# Reading an Interface One Mutation at a Time

## The starting design and how it sat

The target was a bacterial nucleic acid-binding protein, possibly only one domain of it. The binder was a minibinder, a small protein of 63 residues built from three helices.

Target sequence: MRIDAAVINASPLITLFRSGQGGLLPGLFKQIVVPEAVWQEVVVQGQEDRAARDLSEQFWPVRVDVVSSPRVAAWDLGAGETAVLSHALANPPLRAVIDDMDARRCAQTLGIPMLGTGGLLVLAKRRGLLISVGEGIEKLRASGLWLSDDIVRILKTQAGE

Starting binder sequence: MLTESELADYVEAFLRRYEDSDDEEDKREALEEVRAFLEREVSSGNEVAEEILFILEVFLSDD

This is the structural model for those sequences.
Amino acid sequence: MRIDAAVINASPLITLFRSGQGGLLPGLFKQIVVPEAVWQEVVVQGQEDRAARDLSEQFWPVRVDVVSSPRVAAWDLGAGETAVLSHALANPPLRAVIDDMDARRCAQTLGIPMLGTGGLLVLAKRRGLLISVGEGIEKLRASGLWLSDDIVRILKTQAGE
Amino acid sequence: MLTESELADYVEAFLRRYEDSDDEEDKREALEEVRAFLEREVSSGNEVAEEILFILEVFLSDD
């Protein structure tokens, strides 16, 4: 099944843009939903960050006001994660792009398809948008995304590296 | 419970088998085996195995 649309949380946005890889998003997805809670976190609250400036200049984010789902709110996640998962739950088959383990557990429990930032790079390579997942991961780690060497090894192996 | 390094070794071996196979049945069996292996570790309370399952989502559910 092709992934035509995603709804994305702040952490993946910040690290992708800080690492110069934000352009992978419109290459992977036809529609990229950014809930207002996430926009506030990245653009408004992060105003001096490269990610805030670069994201605010993009034409492709679809900004939505999200009504919080009680099923998601029960997980006591952050505002951005609650908005991402609530929107994805209401709009299958939207894929939630999230990195936090509690948010991922919520997504799994509720049947919401998900993707992490590392997996996004693997997908980008599979679709010819990225030559090396290893190099992409190095850029993410340099920009603040923490991934253990063992997790990096698994991601690279997934990518045929 | 297995450590992160031990889990990664096991998972890498399964993924290499998948990549090396020309048989679609063999590929499907390899994916089923790694999923079952990780799910058993999660059932034992291994949170690192849970993280690895999430990471494999692109591989396990696409195509």

Every structure here is a computer model, and every effect on binding is an estimate from such models, still untested at the bench.

In the starting model, helices 1 and 3 of the binder held the target, while helix 2 had no listed contacts. Along helix 1, binder Glu4 hydrogen-bonded to target Ser148, though it also sat near the like charge of target Asp150. Binder Ala8 rested on target Asp150 and Ile154, and binder Asp9 and Glu12 both formed salt bridges with target Arg153. Farther along, binder Leu15 and Arg16 lay against target Thr157.

On helix 3, binder Phe54 nestled among target Met101, Arg104, Arg105, Gln108 and Met114. Binder Glu50 paired with target Arg105, binder Ile55 met target Ile151 and Leu155, and binder Val58 touched target Gly119 and Arg126. The site was therefore mixed: greasy patches set among several positively charged arginines.

Each variant below was made from the best design so far and compared with it. A mutation was carried forward only when its variant became the new best.

## Leu31Lys

The Leu31Lys variant probably bound the target better than the starting design, and it became the best design so far. Residue 31 is on helix 2 of the binder, and neither the leucine nor the lysine had a steady contact with the target. The one listed change was elsewhere: binder Leu56, on helix 3, now also reached target Ile154. A lysine is generally more at ease in water than a leucine, but the contacts do not show how that would improve binding.

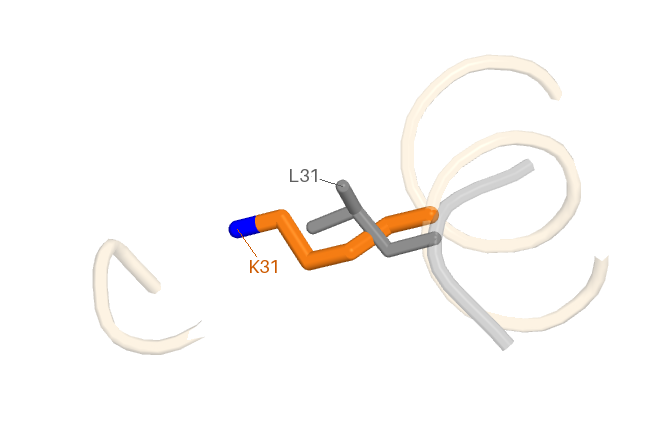
Close-up of Leu31Lys, with the old side chain in gray and the new one in orange; no target residue (blue) is close enough to be drawn. The close-ups each come from a single predicted structure, whose polar contacts are dashed; some don't hold up in repeat predictions, and the text doesn't count them.

## Leu56Ala

The annotation for this variant was that Leu56Ala made the binder bind the target worse, as predicted, so leucine stayed at position 56. In the best design so far, this helix 3 leucine lay against target Ile154 and Gln158. Alanine kept only a slight touch on Gln158. The likely reason is size: alanine is too short to cover the greasy surface that leucine had covered.

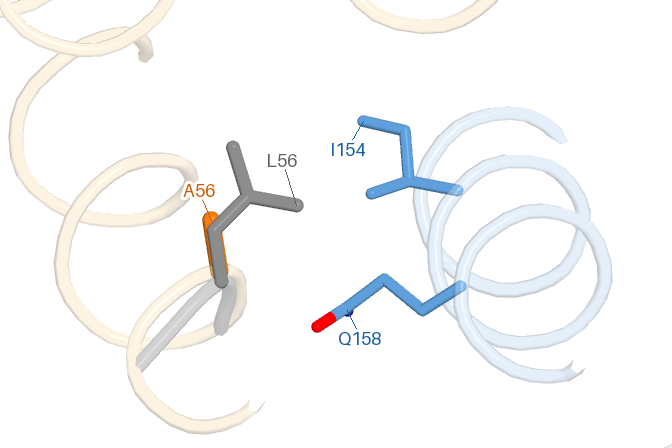
Close-up of Leu56Ala beside target Ile154 and Gln158.

## Phe54Gln

In the Phe54Gln variant, recognition of the target was predicted to be much poorer than in the best design so far, and the mutation was dropped. Phe54, on helix 3, had rested on target Met101, Arg104, Arg105, Gln108 and Met114. Glutamine hydrogen-bonded to target Gln108 and still touched Met114, but lost the other three. Nearby, binder Glu50 lost its contacts with target Met101 and Arg105, including the salt bridge, while binder Leu15 gained target Gln158. One new hydrogen bond probably could not make up for a large aromatic surface.

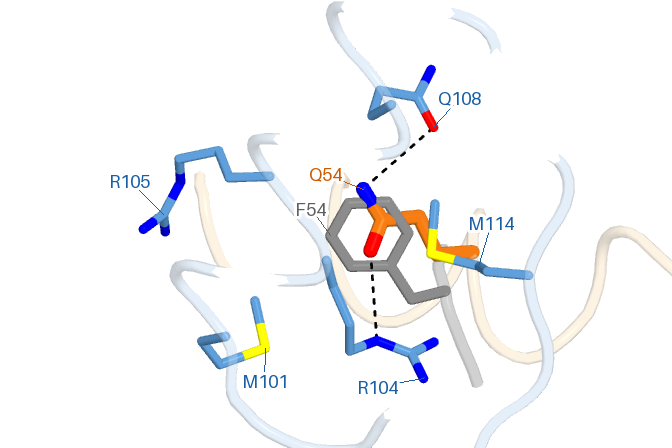
Close-up of Phe54Gln with target Met101, Arg104, Arg105, Gln108 and Met114.

## Leu15Ile/Glu19Asp/Leu56Ala

Per the model, binding after Leu15Ile/Glu19Asp/Leu56Ala moved upward relative to the best design so far. All three mutations were carried forward, joining Leu31Lys. On helix 1, Ile15 kept the leucine's contact with target Thr157 and added Gln158. Residue 19, at the edge of the site, went from a faint touch on target Gly160 to a faint touch on Thr157. Ala56 again gave up target Ile154 and most of its hold on Gln158, and binder Val11 also let go of Ile154.

Leu56Ala alone had been predicted to weaken binding, so the gain depended on its companions. Ile15 may have taken over part of the work at Gln158, but Leu15Ile and Glu19Asp were never separated, so neither can claim the credit.

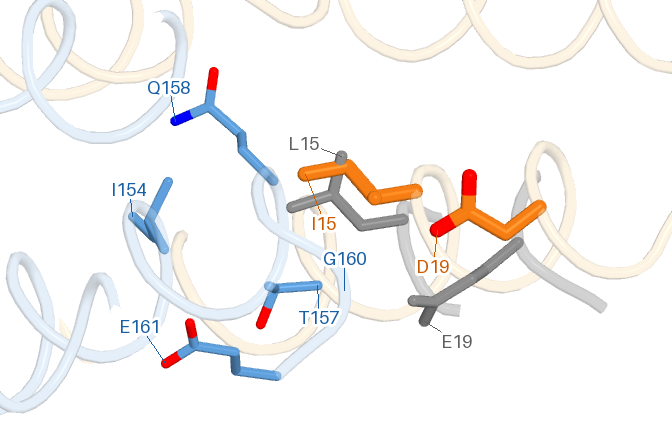
Close-up of Leu15Ile and Glu19Asp near target Ile154, Thr157, Gln158, Gly160 and Glu161.

## Ser5Lys

The binding call for Ser5Lys against the target was no change, as a prediction, and serine was kept. Position 5 is near the start of helix 1, where both side chains only brushed target Asp150 and Arg153. Lysine's positive charge should be attracted to the aspartate and repelled by the arginine, so the two effects may have roughly cancelled.

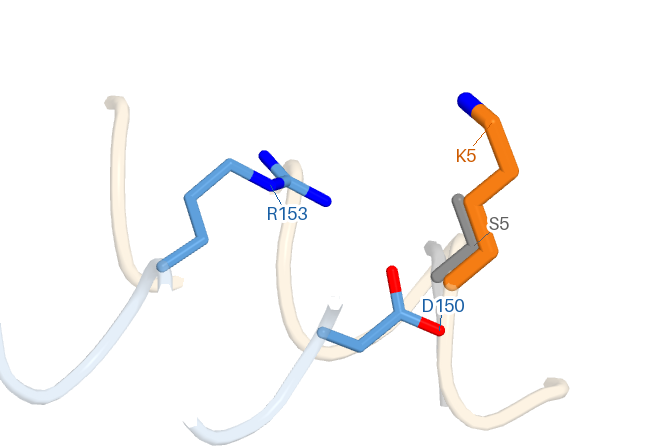
Close-up of Ser5Lys near target Asp150 and Arg153.

## Glu12Gln

With Glu12Gln applied to the binder, binding was expected to stay flat, and the mutation was not adopted. Glu12, on helix 1, lay against target Arg153 and Thr157 and formed a salt bridge with the arginine. Glutamine has no charge, so the salt bridge went, but it kept both neighbors and hydrogen-bonded to each. Those polar contacts probably offset the lost charge pairing. Binder Arg16 lost its contact with Thr157, with no visible penalty in the prediction.

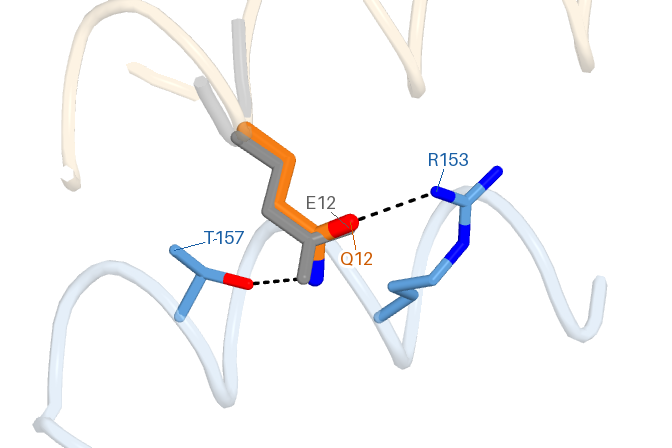
Close-up of Glu12Gln with target Arg153 and Thr157.

## Glu51Asn

The Glu51Asn variant probably bound the target about equally well, and glutamate remained in the best design so far. Residue 51, on helix 3, touched target Met101 both before and after the change. Elsewhere, binder Glu4 gained a contact with target Ile151. With the contact to Met101 intact, the glutamate's charge appears to have mattered little here.

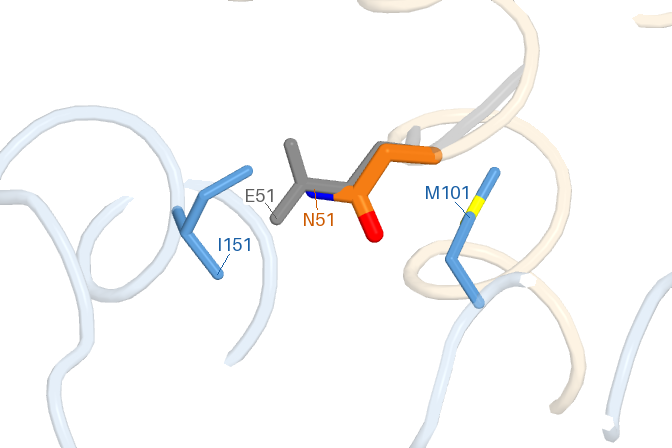
Close-up of Glu51Asn, showing target Met101 and Ile151.

## Glu12Gln/Arg16Leu/Glu51Asn

The annotation here was that Glu12Gln/Arg16Leu/Glu51Asn made the binder bind the target no differently, again by prediction, and none of the three was carried forward. Gln12 and Asn51 behaved as they had alone: the first hydrogen-bonded to target Arg153 and Thr157, and the second stayed against Met101. The new element was Leu16, on helix 1, which kept arginine's contact with Thr157. That contact probably relies on the bulk of the side chain more than on its charge.

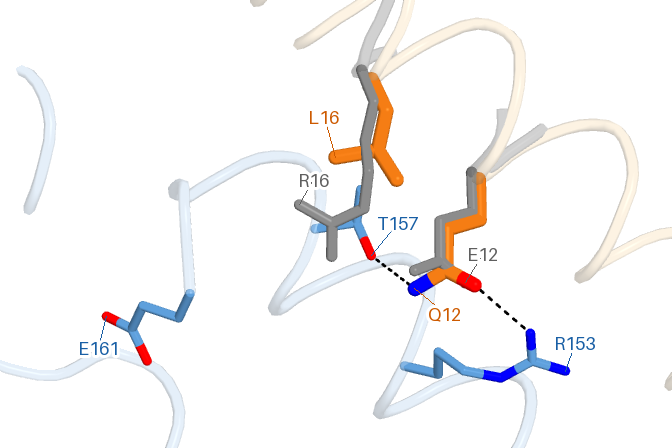
Close-up of Glu12Gln and Arg16Leu near target Arg153, Thr157 and Glu161.

## Glu12Gln/Ile55Ala/Asp62Glu

In the Glu12Gln/Ile55Ala/Asp62Glu variant, recognition of the target was predicted to equal that of the best design so far, which stayed as it was. Ile55, on helix 3, had rested on target Ile151, Ile154 and Leu155. Alanine kept only Ile151, although the backbone at this position still hydrogen-bonded to target Gln158. Residue 62, in the loop at the binder's end, had no steady contact in either form, and Gln12 made its familiar polar contacts.

The smaller side chain at position 55 gave up greasy contact without a predicted cost. The surviving backbone bond may have helped, though the three mutations were tested only together.

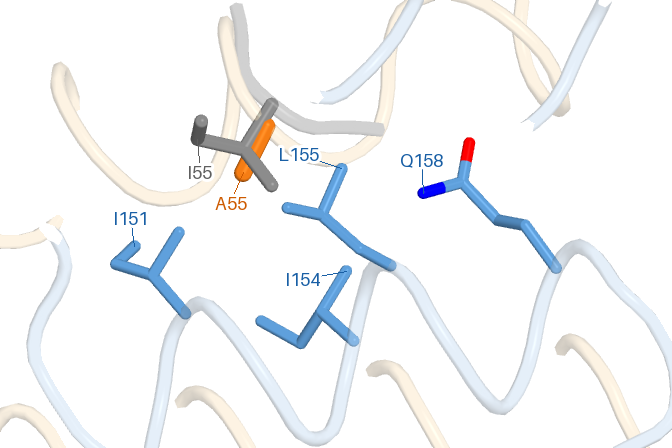
Close-up of Ile55Ala with target Ile151, Ile154, Leu155 and Gln158.

## Phe54Leu

Per the model, binding after Phe54Leu moved sharply downward relative to the best design so far, and phenylalanine was retained. By this stage, Phe54 touched target Met101, Arg104, Gln108 and Met114, and its backbone hydrogen-bonded to Arg104. Leucine kept that backbone bond and three of the neighbors but lost Met101. Binder Glu50 also lost Met101, and binder Glu57 lost its salt bridge with Arg104. Leucine is greasy but has no aromatic ring, so grease alone was probably not enough at this position.

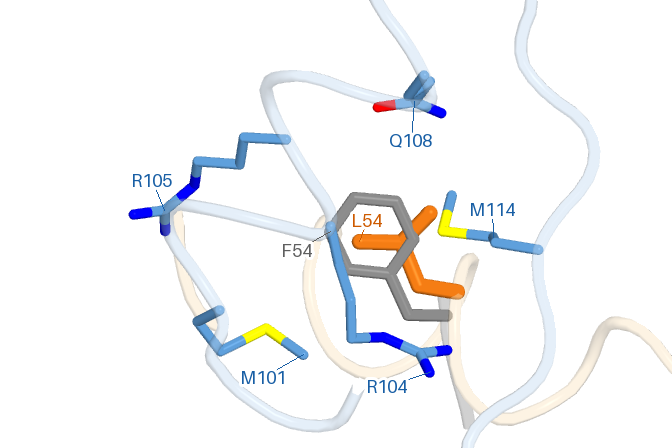
Close-up of Phe54Leu with target Met101, Arg104, Arg105, Gln108 and Met114.

## Glu24Pro

The binding call for Glu24Pro was no change, by prediction, and glutamate stayed. Residue 24 is on helix 2 and had no steady contact with the target in either form, which fits the flat result. Proline often disturbs helices, and contacts with the target say nothing about whether the binder would fold as well.

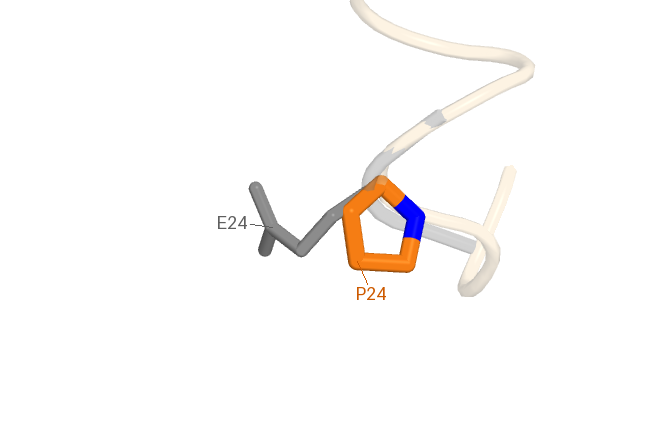
Close-up of Glu24Pro, with no target residue close enough to be drawn.

## Glu12Asp/Glu57Gln/Val58Tyr

With Glu12Asp/Glu57Gln/Val58Tyr applied to the binder, binding was expected to fall by a large margin, and all three were discarded. Asp12 hydrogen-bonded to target Thr157 but lost the salt bridge with Arg153. Glu57, on helix 3, had paired with target Arg104, touched Leu115 and hydrogen-bonded to the backbone of Gly116; glutamine kept none of this. Val58 had fitted against target Gly119, Val122 and Arg126, with a backbone bond to Gln158. Tyrosine kept only Arg126 and added Leu115.

The bulkier tyrosine may have fitted poorly beside Gly119 and Val122, but this variant cannot apportion the loss.

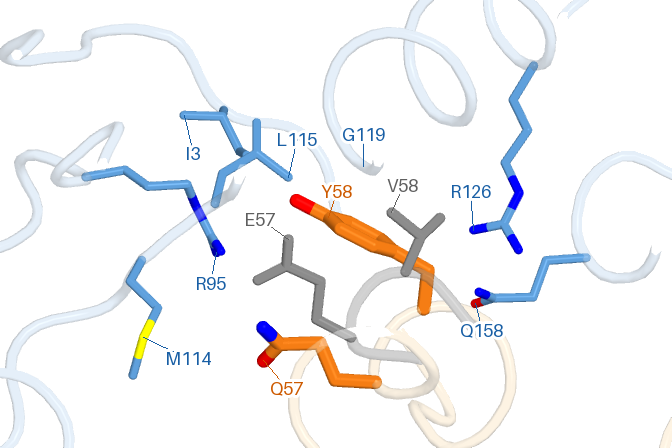
Close-up of Val58Tyr and Glu57Gln, with target residues including Leu115, Gly119, Arg126 and Gln158.

## Ala8Arg/Arg16Glu/Glu47Ser

The Ala8Arg/Arg16Glu/Glu47Ser variant probably bound the target far worse, and nothing from it was kept. Ala8, on helix 1, had sat against target Asp150 and Ile154, and Arg16 against Thr157, while Glu47, on helix 3, had no steady contact. The model could not place this variant on the target with confidence, so there are no new contacts to interpret. Arginine is much larger than alanine and may have crowded the site, but the mutations were not separated.

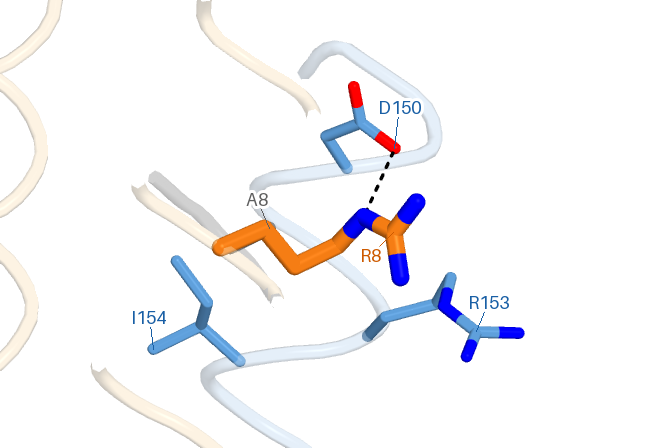
Close-up of Ala8Arg near target Asp150, Arg153 and Ile154.

## Glu57Gln

The annotation for this variant was that Glu57Gln made the binder bind the target no differently, as predicted, and glutamate was kept. Glutamine again lost the salt bridge with target Arg104 and the contacts with Leu115 and Gly116, and the backbone bond from binder Phe54 to Arg104 went too. In exchange, the backbones of binder Ser5 and Val58 gained hydrogen bonds to target Arg153 and Arg126. These gains may have balanced the losses. The result also suggests that Glu57Gln by itself did not cause the large predicted drop seen when it was joined with Glu12Asp and Val58Tyr.

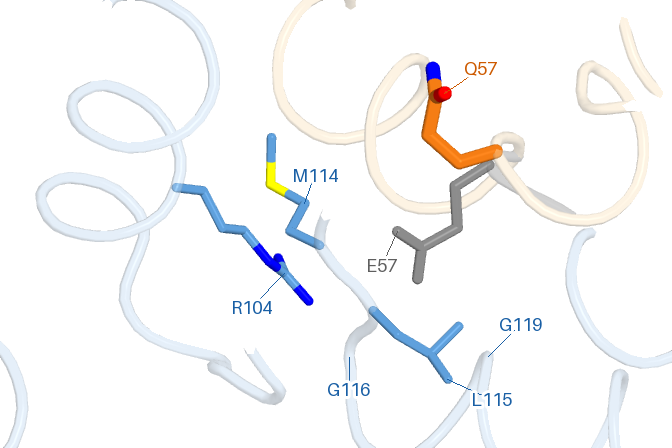
Close-up of Glu57Gln with target Arg104, Met114, Leu115, Gly116 and Gly119.

## Glu12Val/Ile52Asp/Val58Leu

In the Glu12Val/Ile52Asp/Val58Leu variant, recognition of the target was predicted to be poorer than in the best design so far, and the three mutations were left out. Val12 touched target Arg153, Thr157 and Ile154 but had no salt bridge. Asp52, on helix 3, still lay against Ile154, now placing a charge beside a greasy residue. Leu58 reached target Leu115 and Leu123 and kept Gly119 and Val122, but lost Arg126 and the backbone bond to Gln158. Binder Glu57 also lost its salt bridge with Arg104. The charge at position 52 is a plausible contributor, though not an isolated one.

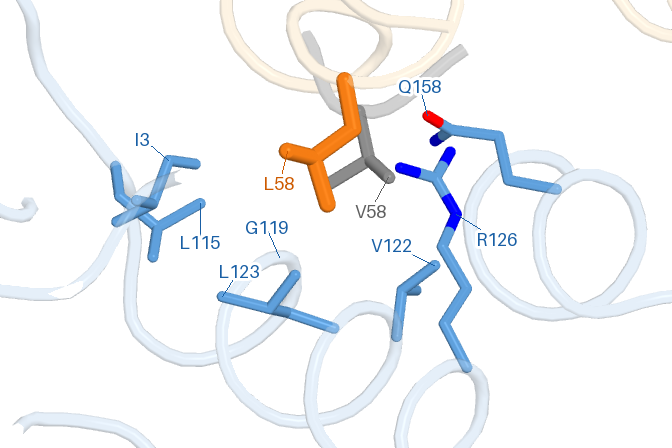
Close-up of Val58Leu, with target residues including Leu115, Gly119, Val122, Leu123 and Arg126.

## Asp9Gly

Per the model, binding after Asp9Gly moved neither up nor down, and aspartate stayed. Asp9, on helix 1, had formed a salt bridge with target Arg153; glycine, with no side chain to speak of, merely grazed it. Binder Glu12 pairs with the same arginine in the best design so far, which may be why the loss counted for little.

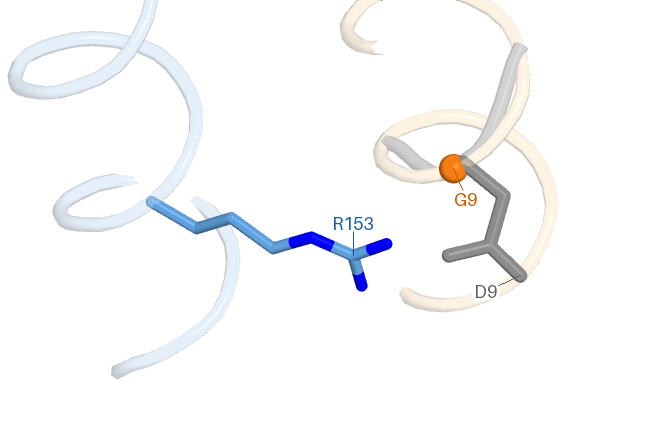
Close-up of Asp9Gly beside target Arg153.

## Glu12Asp/Phe54Tyr/Glu57Asp

The binding call for Glu12Asp/Phe54Tyr/Glu57Asp was a loss, by prediction, and none was carried forward. Asp12 this time kept its salt bridge with target Arg153 and its contact with Thr157. Tyr54 held on to target Met101, Arg104, Gln108 and Met114, but the backbone bond to Arg104 disappeared. Asp57, one carbon shorter than glutamate, had only faint touches where there had been a salt bridge and a hydrogen bond. The shorter reach may have contributed, but no single mutation can be blamed.

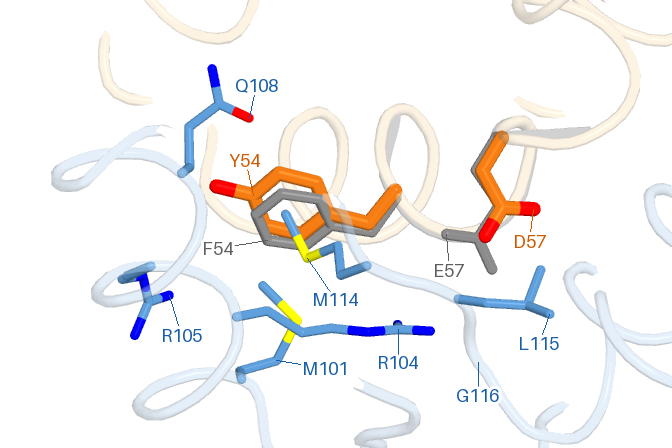
Close-up of Phe54Tyr and Glu57Asp, with target residues including Met101, Arg104, Gln108, Met114 and Gly116.

## Phe54Met

With Phe54Met applied to the binder, binding was expected to drop by a large margin, so phenylalanine stayed. Methionine kept the backbone bond to target Arg104, stayed against Arg104, Gln108 and Met114, and added Arg105. It lost Met101, as did binder Glu50. Like leucine, methionine is greasy but not aromatic, and the missing ring is the likeliest reason for the loss.

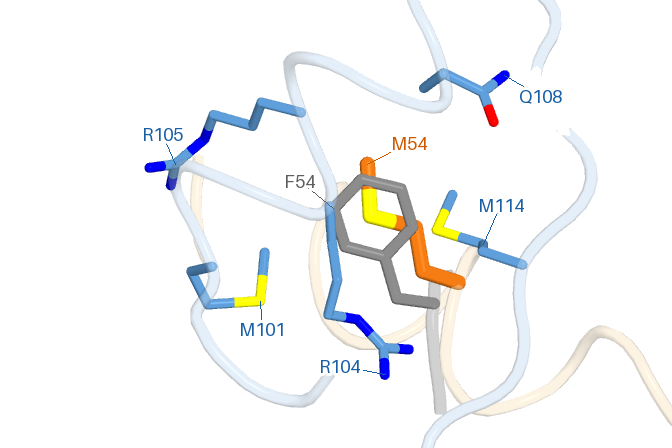
Close-up of Phe54Met with target Met101, Arg104, Arg105, Gln108 and Met114.

## The final design

The best design overall was the one carrying Leu15Ile, Glu19Asp, Leu31Lys and Leu56Ala. It was predicted to bind far better than the starting design, through an interface modeled with confidence.

Final binder sequence: MLTESELADYVEAFIRRYDDSDDEEDKREAKEEVRAFLEREVSSGNEVAEEILFIAEVFLSDD

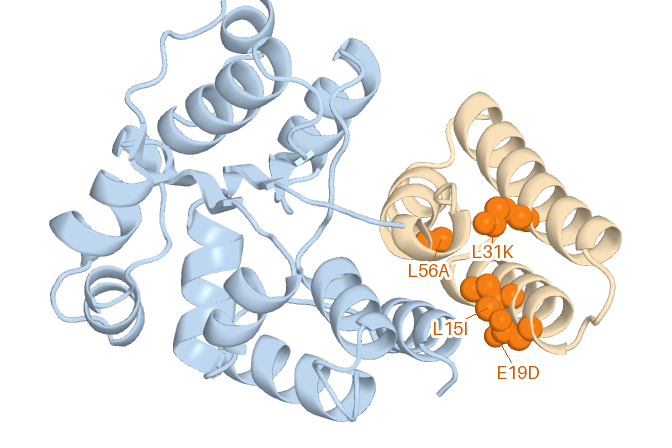
The whole final complex, with the target in pale blue, the binder in pale orange and the side chains that differ from the start shown as orange spheres.

## What this target wants from a binder

The clearest lesson concerns binder position 54. The predictions favor phenylalanine there, set among target Met101, Arg104, Gln108 and Met114. Glutamine, leucine and methionine each lost Met101, and each was predicted to be much worse on its own. Tyrosine kept these neighbors but was tested only within a weaker combination, so it remains an open question.

At position 58, the predictions favor keeping valine against target Gly119, Val122 and Arg126. Tyrosine and leucine both appeared in weaker variants, though never alone. Similar caution applies to small Ala8 and greasy Ile52: arginine at the first and aspartate at the second are best avoided, on suggestive evidence only.

Facing target Thr157 and Gln158, isoleucine at position 15 belongs to the best combination. Alanine at position 56 was unfavorable before that combination and acceptable within it, a reminder that a mutation's value depends on its surroundings.

The charged contacts were more forgiving. Acidic residues suit target Arg104 and Arg153, yet the predictions tolerated Asp9Gly, Glu12Gln and Glu57Gln one at a time. Losing one salt bridge appears affordable here; losing the aromatic anchor does not.